Target, a carrier domain-containing protein from Bacteroidota: MTKDEIKAEIKGVIEPYVMQKELLDNLSDEIQLIGDLKINSAHVVDIVLDIEEKYDITIDDESINKMNTIGEAIEVILEKMKKD

Starting design, a 75-residue minibinder: PSPEELIEAFAEELRRRGERILEEYREAYGLSPDEYREAERYIDKMVEVFRKFAGDDPGEELEEFIELYRRFLSQ

In silico complex, binder last:
């Protein structure tokens, strides 16, 4: 899958948790999941589980530490999909 | 204590409460081995997310994590 395809799918996964929906219209790689999108940190667990199920991957603690921005999240997903 | 020490103390408390809730749920309703493993993995992930993303009020955030964990188990 391409980065653009994964970004579009991630939009669907995070959309229920985003306060300002208009940010999803132009989701740049530099947007921060917590700081910019204002996602409640507790809901991040559910987002991670949804992503794991969607792509049949495992996102470990080390990967969670790398996932600060949308771009970093996409890279983690791409990496985990390739190493299956 | 430093902000980092406070976050870690709350993270350890979150883990202990999650483990207690899991065991209470298991005793009340039962869990298959796969369900139990999934519930333990949730505890691990919520503690790690808490360590990374907990903000200015870690006590309030801890309660939010616990509420969501209870909902997760009830699904």
């Amino acid at each position: 899958m391409t980065k653009d395809e994964i970004k579009a799918e991630i939009k669907g996964v995070i959309e229920p948790y985003v306060m300002q929906k208009e940010l999803l219209d132009n989701l740049s790689d530099e947007i921060q999941l917590i700081g910019d999108l204002k996602i409640n940190s507790a809901h991040v667990v559910d987002i991670v589980l949804d992503i794991e199920e969607k792509y049949d991957i495992t996102i470990d603690d080390e990967s969670i530490n790398k996932m600060n921005t949308i771009g970093e999240a996409i890279e983690v997903i791409l990496e985990k999909m390739k190493k299956d | 204590p430093s902000p980092e020490e406070l976050i870690e103390a709350f993270a350890e408390e979150l883990r202990r409460r999650g483990e207690r809730i899991l065991e209470e749920y298991r005793e009340a309703y039962g869990l298959s081995p796969d369900e139990y493993r999934e519930a333990e993995r949730y505890i691990d992930k919520m503690v790690e997310v808490f360590r990374k993303f907990a903000g200015d009020d870690p006590g309030e955030e801890l309660e939010e994590f616990i509420e969501l964990y209870r909902r997760f188990l009830s699904q």

The site was a mostly helical surface where target I34, V44, V45, V48, L49 and I64 formed a hydrophobic patch, edged by the target's acidic D46, E52 and D61. The binder's second helix lay across it using Y42, K45, E48, V49, K52 and F53, while its third helix met the target around S41 and A42. All structures and shifts in binding described here were computed from modelled interfaces, not measured. Residues belong to the binder unless marked as the target's.

The first candidate combined E48Q and L68I. E48 had touched target I64 and the like-charged D61 and hydrogen-bonded to target N65, while L68 rested against target A42 and H43. Predicted binding was essentially unchanged, so the starting design remained the incumbent. Q48 hydrogen-bonded to target D61 instead of N65, perhaps an even trade, and I68 kept leucine's partners.

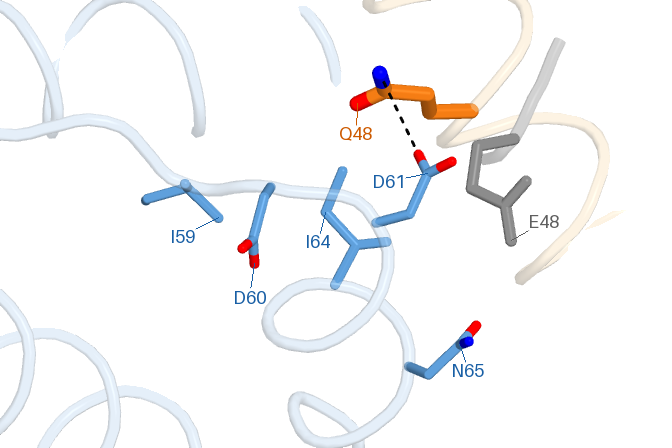
E48Q beside target D61, I64 and N65, with the old side chain gray, the new one orange and target residues blue. The close-ups each come from a single predicted structure, whose polar contacts are dashed; the text counts only contacts that most of the models share.

Next came L68N alone, replacing that same leucine against target A42 and H43. It was predicted to bind better and became the incumbent. N68 hydrogen-bonded to target D46 and the backbone of target A42. Satisfying those polar groups apparently outweighed the loss of both the leucine contacts and E61's hydrogen bond to target S41.

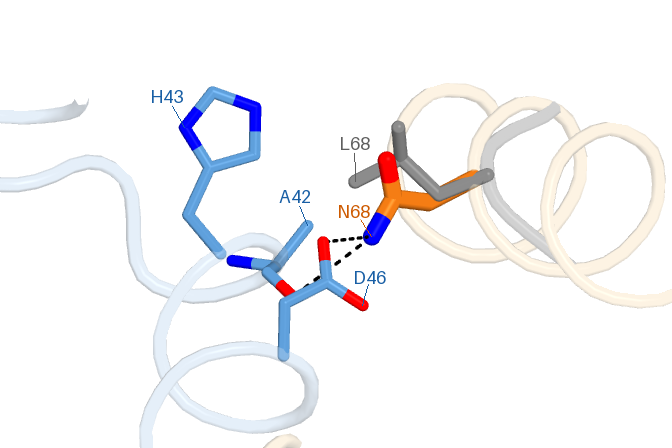
L68N with target A42, H43 and D46.

K45H and E64T were tried together. K45 had touched target V48, formed a salt bridge with target E52 and bonded to the backbone of target I59; E64 had hydrogen-bonded to target N40. Predicted binding was weaker. H45 hydrogen-bonded to target E52 but lacked the salt bridge and backbone bond, T64 only grazed target A42, and N68 lost its hydrogen bonds. Any of these polar losses could have contributed.

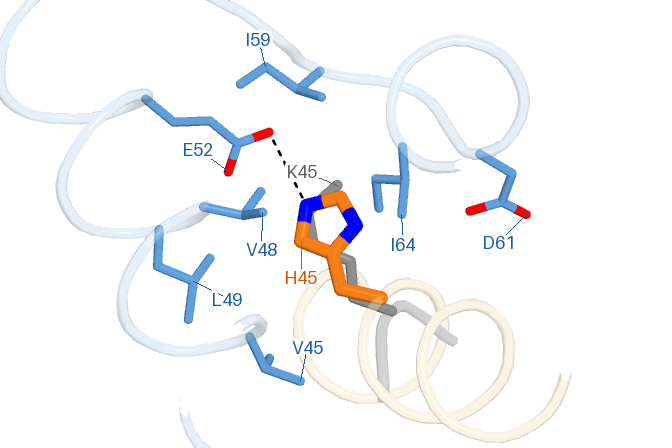
K45H among target V48, L49, E52 and I59.

D44E changed a residue with no regular target partner, and its companion E48M removed the glutamate near target D61 and N65. This pair took over as incumbent, with stronger predicted binding. E44 stayed out of contact, while M48 lay against target D61 and I64. Replacing charge repulsion with nonpolar contact is a plausible reason, though neither swap was tested alone.

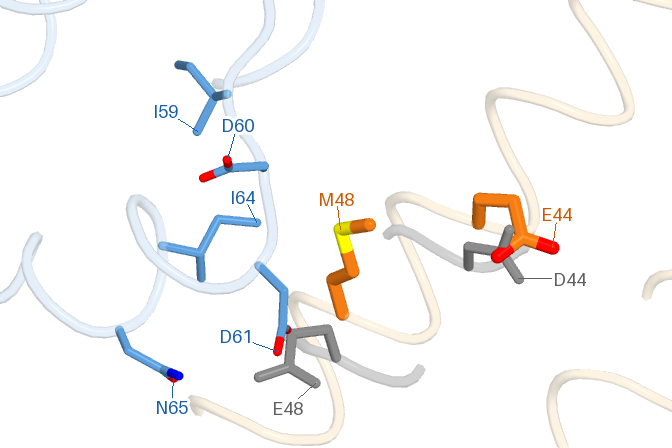
E48M and D44E, shown with target D61, I64 and N65.

The next candidate paired F53N, at a ring touching target I34 and V44, with D57R, in a loop clear of the target. Predicted binding strengthened, and both swaps were carried forward. N53 retained only target I34, and R57 found no partner. V49 gained contact with target I64, but hydrogen bonds from K52 to target N65 and E64 to target N40 disappeared. These contacts do not readily explain the gain.

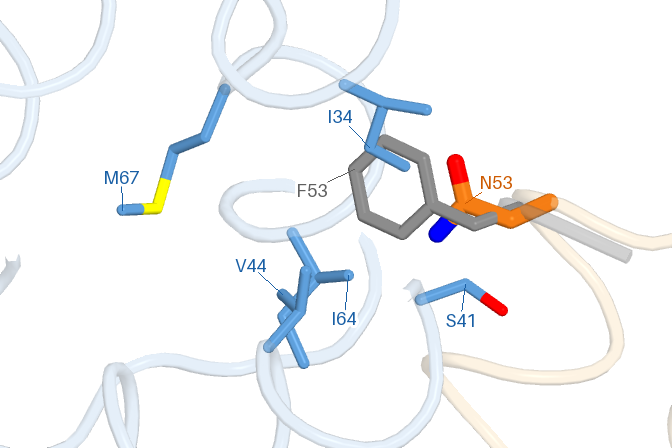
F53N near target I34, S41 and V44.

D34A, away from the interface, came with F65H, whose phenylalanine had covered target S41, A42 and V45. The candidate was predicted to bind worse. H65 reached only target A42, while M46 lost target V45 and V49 lost target I64. The smaller, more polar ring probably left the hydrophobic patch less well covered.

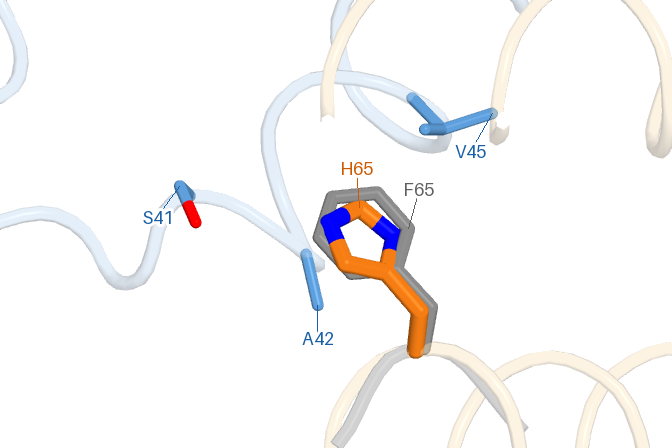
F65H with target S41, A42 and V45.

E12A altered a noncontacting position in the first helix, while R71K replaced an arginine salt-bridged to target D46. The prediction hardly moved, and the incumbent stayed. K71 made no lasting contact, and E64 regained its bond to target N40. The salt bridge was seemingly dispensable, or its loss was offset.

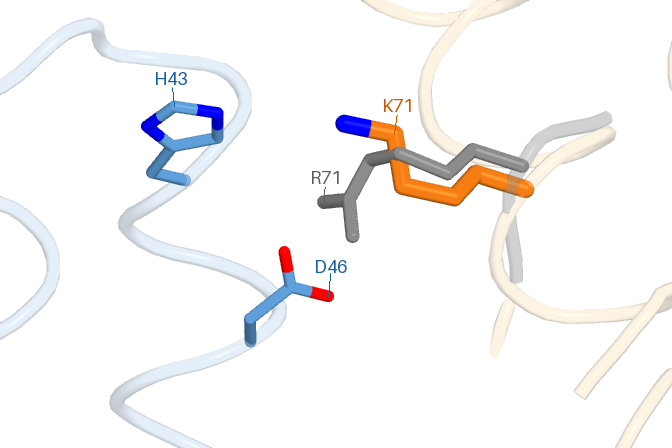
R71K beside target H43 and D46.

K52I replaced a lysine that leaned on target I64 and N65 and hydrogen-bonded to target N68. Predicted binding stayed about level, and the swap was not kept. I52 touched target D61, I64 and N65 without that hydrogen bond, while K45 picked up target V48 and E64 bonded to target N40. The gains and losses may have cancelled.

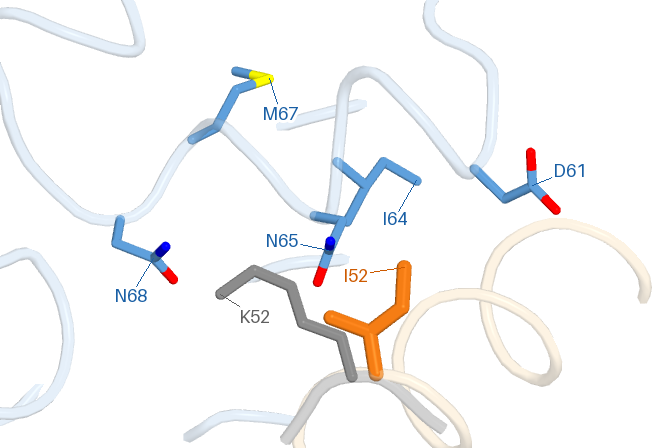
K52I among target D61, I64, N65 and N68.

R16A, at a position off the interface, was combined with F65H, again replacing the ring over target S41, A42 and V45. Weaker predicted binding followed. As before, H65 held only target A42, and M46 lost target V45. Seeing the same pattern with a different distant companion pointed toward position 65 as the cause.

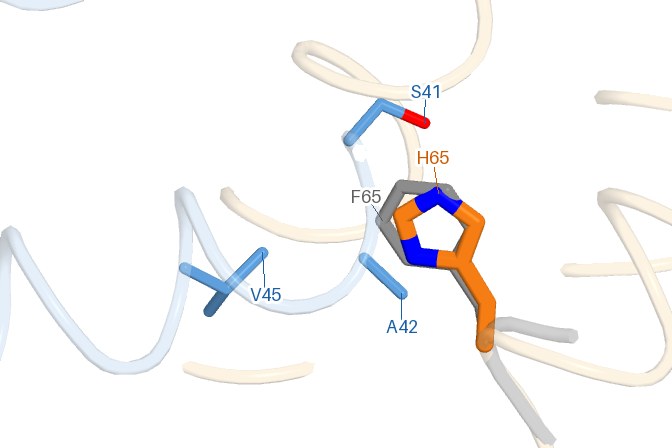
F65H facing target S41, A42 and V45.

Y42K was paired with the reversion N53F. Y42 had rested on target V45 and L49 and hydrogen-bonded to target D46, and N53 had touched target I34. This combination was predicted to bind worse than the incumbent. K42 kept the hydrophobic partners and formed a salt bridge with target D46, and F53 recovered target V44. However, V49 lost target I64 and N68 lost its backbone bond to target A42, so the new contacts may have come at the expense of the surrounding fit.

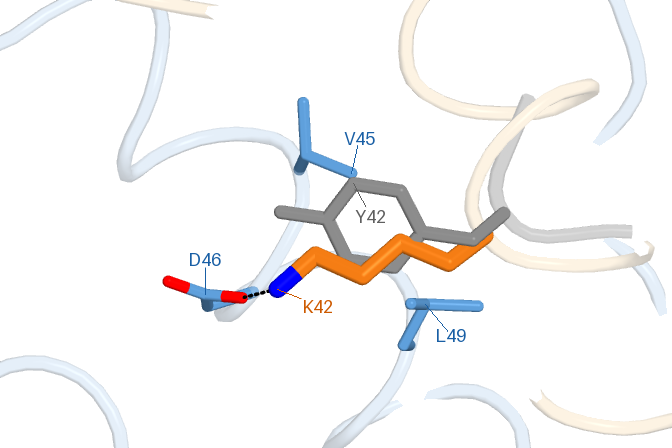
Y42K with target V45, D46 and L49.

F65L and R71Y changed the ring over target S41, A42 and V45 and the arginine paired with target D46. Predicted binding was far weaker. The binder could not be placed reliably on the target, leaving no new contacts to interpret and no way to divide the blame.

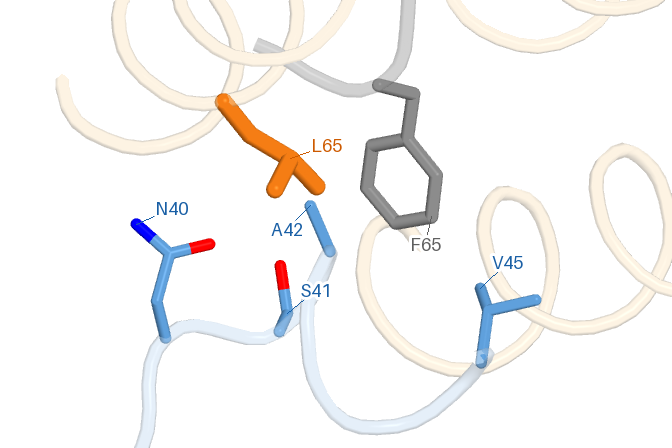
F65L overlaid on the earlier design's pose, with target N40, S41, A42 and V45.

I21V and E61V both affected residues that had no consistent contact with the target at this stage. The result was predicted to bind better and became the new incumbent. V21 remained off the interface, and V61 merely brushed target S41, so the contacts explain little. Removing a negative charge near an acidic target might have helped.

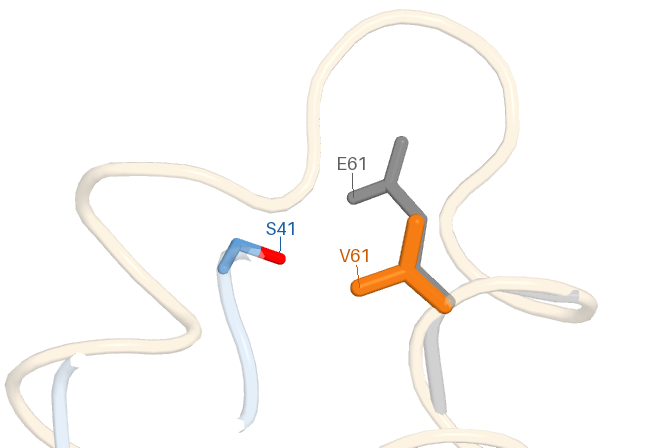
E61V next to target S41.

F65H was then combined with N68E. F65 had covered target S41, A42 and V45, and N68 had hydrogen-bonded to target A42 and D46. Binding came out weaker in the prediction. H65 bonded to target S41 but lost target V45, while E68 gave up asparagine's hydrogen bonds and put a negative charge beside target D46. Both changes plausibly hurt.

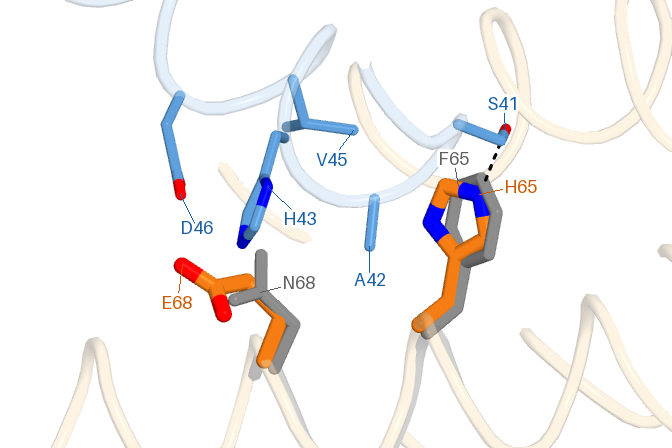
N68E and F65H with target S41, A42, H43, V45 and D46.

Another candidate joined N53Q, at the asparagine touching target I34 and S41, to F65L, at the ring spanning target S41, A42 and V45. It was predicted to bind much worse. Q53 kept the same partners, whereas L65 reached only target A42, making leucine the likelier culprit. V49 also slipped off target I64, and K52 off target N65.

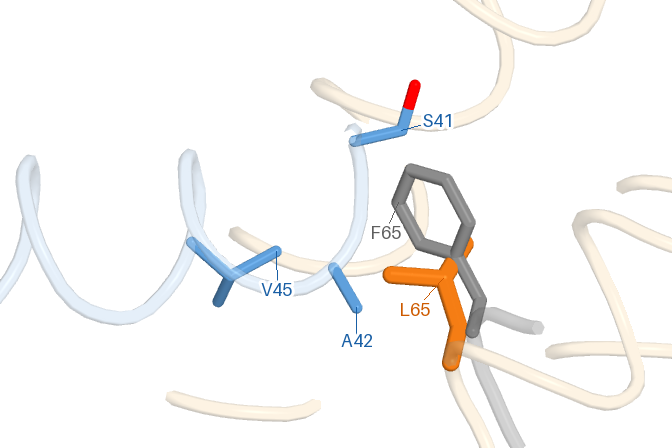
F65L beside target S41, A42 and V45.

F65L by itself removed the same ring from target S41, A42 and V45. Predicted binding was again far weaker, so this swap alone sufficed for a large loss. L65 touched only target A42, and V49 lost target I64. Hydrophobicity was evidently not enough here; the spot seems to need the reach and flat face of phenylalanine.

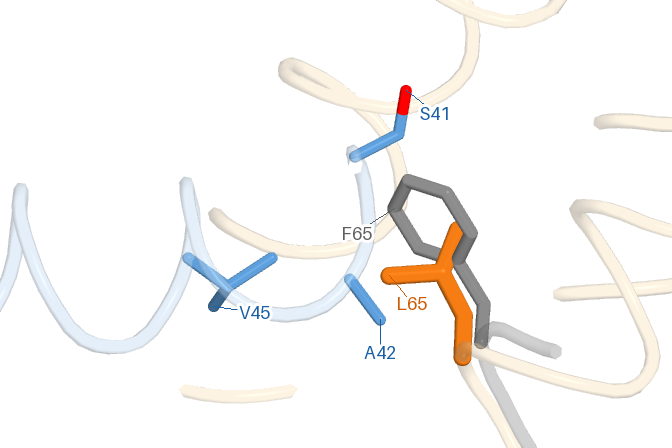
F65L and target residues S41, A42 and V45.

N53F and N68D replaced the asparagine against target I34 and S41 and the one bonded to target A42 and D46. Predicted binding weakened sharply. F53 exchanged target S41 for V44, and V49 lost target I64. D68 made no hydrogen bonds to the target and sat near its D46. Aspartate resembles asparagine in shape but is negative and lacks the donor amide, which probably accounted for part of the loss.

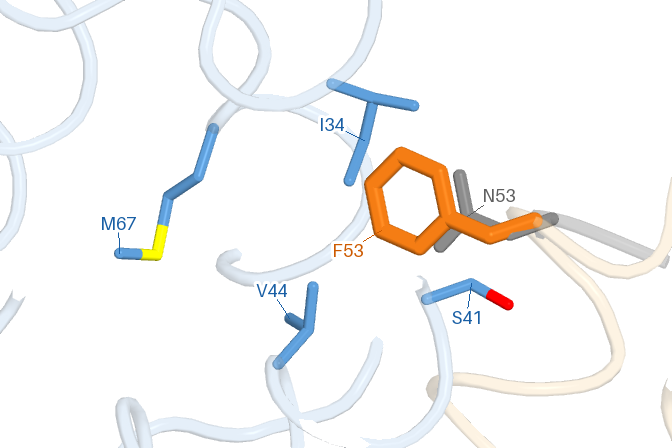
N53F among target I34, S41 and V44.

M46V shortened a methionine lying against target V45, and R71Y replaced an arginine by now only skimming target D46. Together they were predicted to bind far worse. V46 still touched target V45, and Y71 had no stable partner. Such small contact changes do not explain so large a drop, although a beta-branched valine may have fitted the helix poorly.

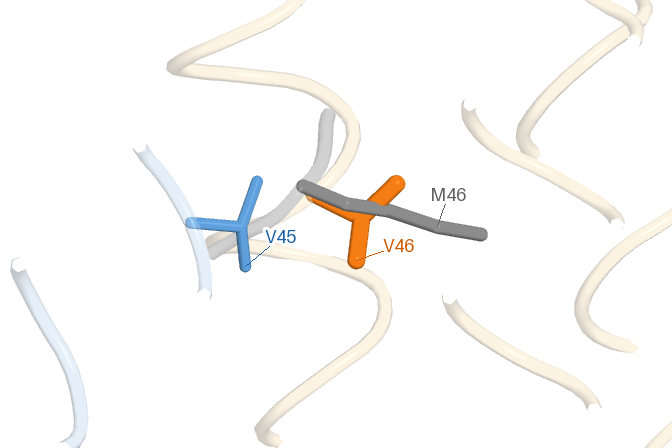
M46V next to target V45.

Y42W came with R71T. The tyrosine had contacted target V45, D46 and L49, and the arginine had lightly touched target D46. Predicted binding fell below the incumbent's. W42 retained target V45 and L49 but lost tyrosine's hydrogen bond to target D46, and T71 was out of contact. The missing hydroxyl is a reasonable suspect, though it was not isolated.

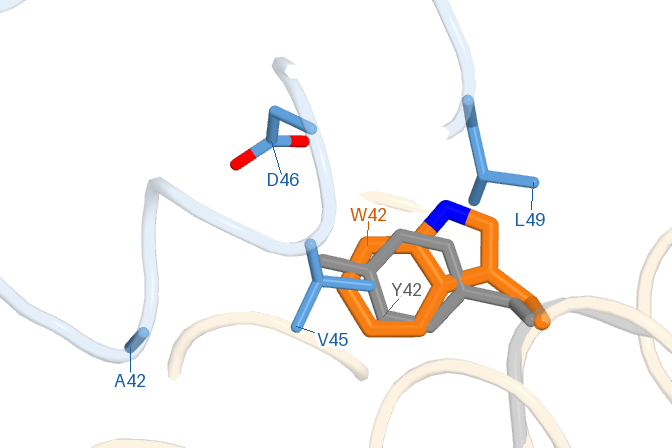
Y42W with target A42, V45, D46 and L49.

K45W and N53W put tryptophans in place of the lysine engaging target L49, E52 and I59 and the asparagine against target I34 and S41. Much weaker predicted binding resulted. W45 spread over target V48, L49, E52, I59 and I64 without the salt bridge or backbone bond, and W53 touched target I34 and V44. M48 and V49 both lost target I64, suggesting that the added bulk displaced useful contacts.

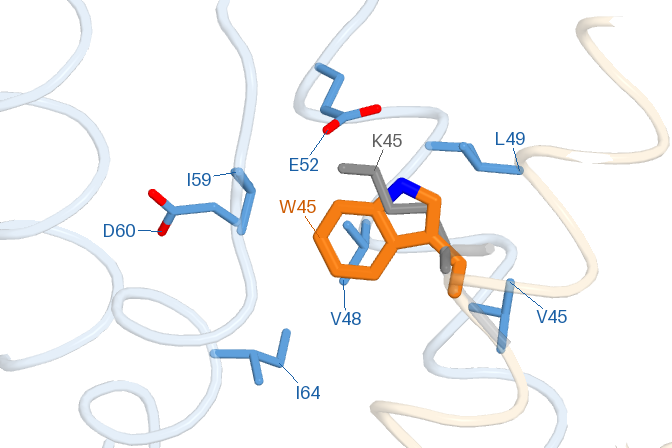
K45W among target V48, L49, E52, I59 and I64.

The best design overall carried I21V, D44E, E48M, F53N, D57R, E61V and L68N. It was predicted to bind far better than the start, with a confidently modelled interface.

Final sequence: PSPEELIEAFAEELRRRGERVLEEYREAYGLSPDEYREAERYIEKMVMVFRKNAGDRPGEVLEEFIENYRRFLSQ

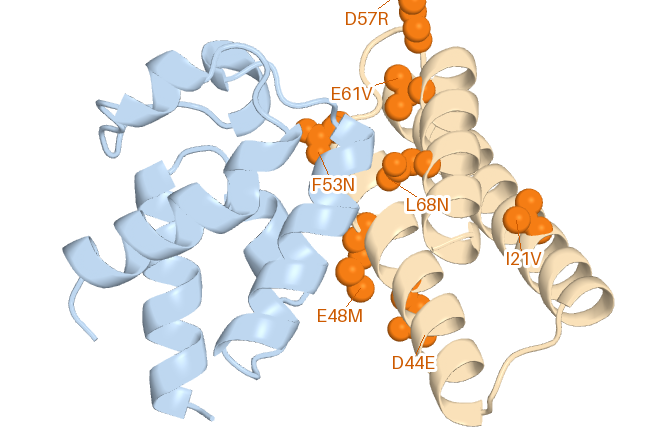
The whole final complex, with the target pale blue, the binder pale orange and side chains that differ from the start as orange spheres.

For this target, the predictions favored a well-fitted hydrophobic center with matched polar groups around it. The clearest preference was phenylalanine at 65, over target S41, A42 and V45, with M46, M48 and V49 adding nonpolar cover around target V44, V45 and I64. Asparagine at 68, bonding to target D46 and the A42 backbone, was the only gain traced to a single swap. Paired swaps gave less direct support for tyrosine at 42 beside target D46, lysine at 45 reaching target E52 and the I59 backbone, and a small polar residue at 53. R41 also formed a salt bridge with target E52 but was never varied.

The predictions tolerated isoleucine at 52 and lysine at 71. They disfavored leucine at 65, along with candidates carrying histidine there, an acid at 68, valine at 46, or aromatic rings introduced at 45 or 53. Extra bulk or a new salt bridge brought no predicted benefit when the surrounding contacts gave way.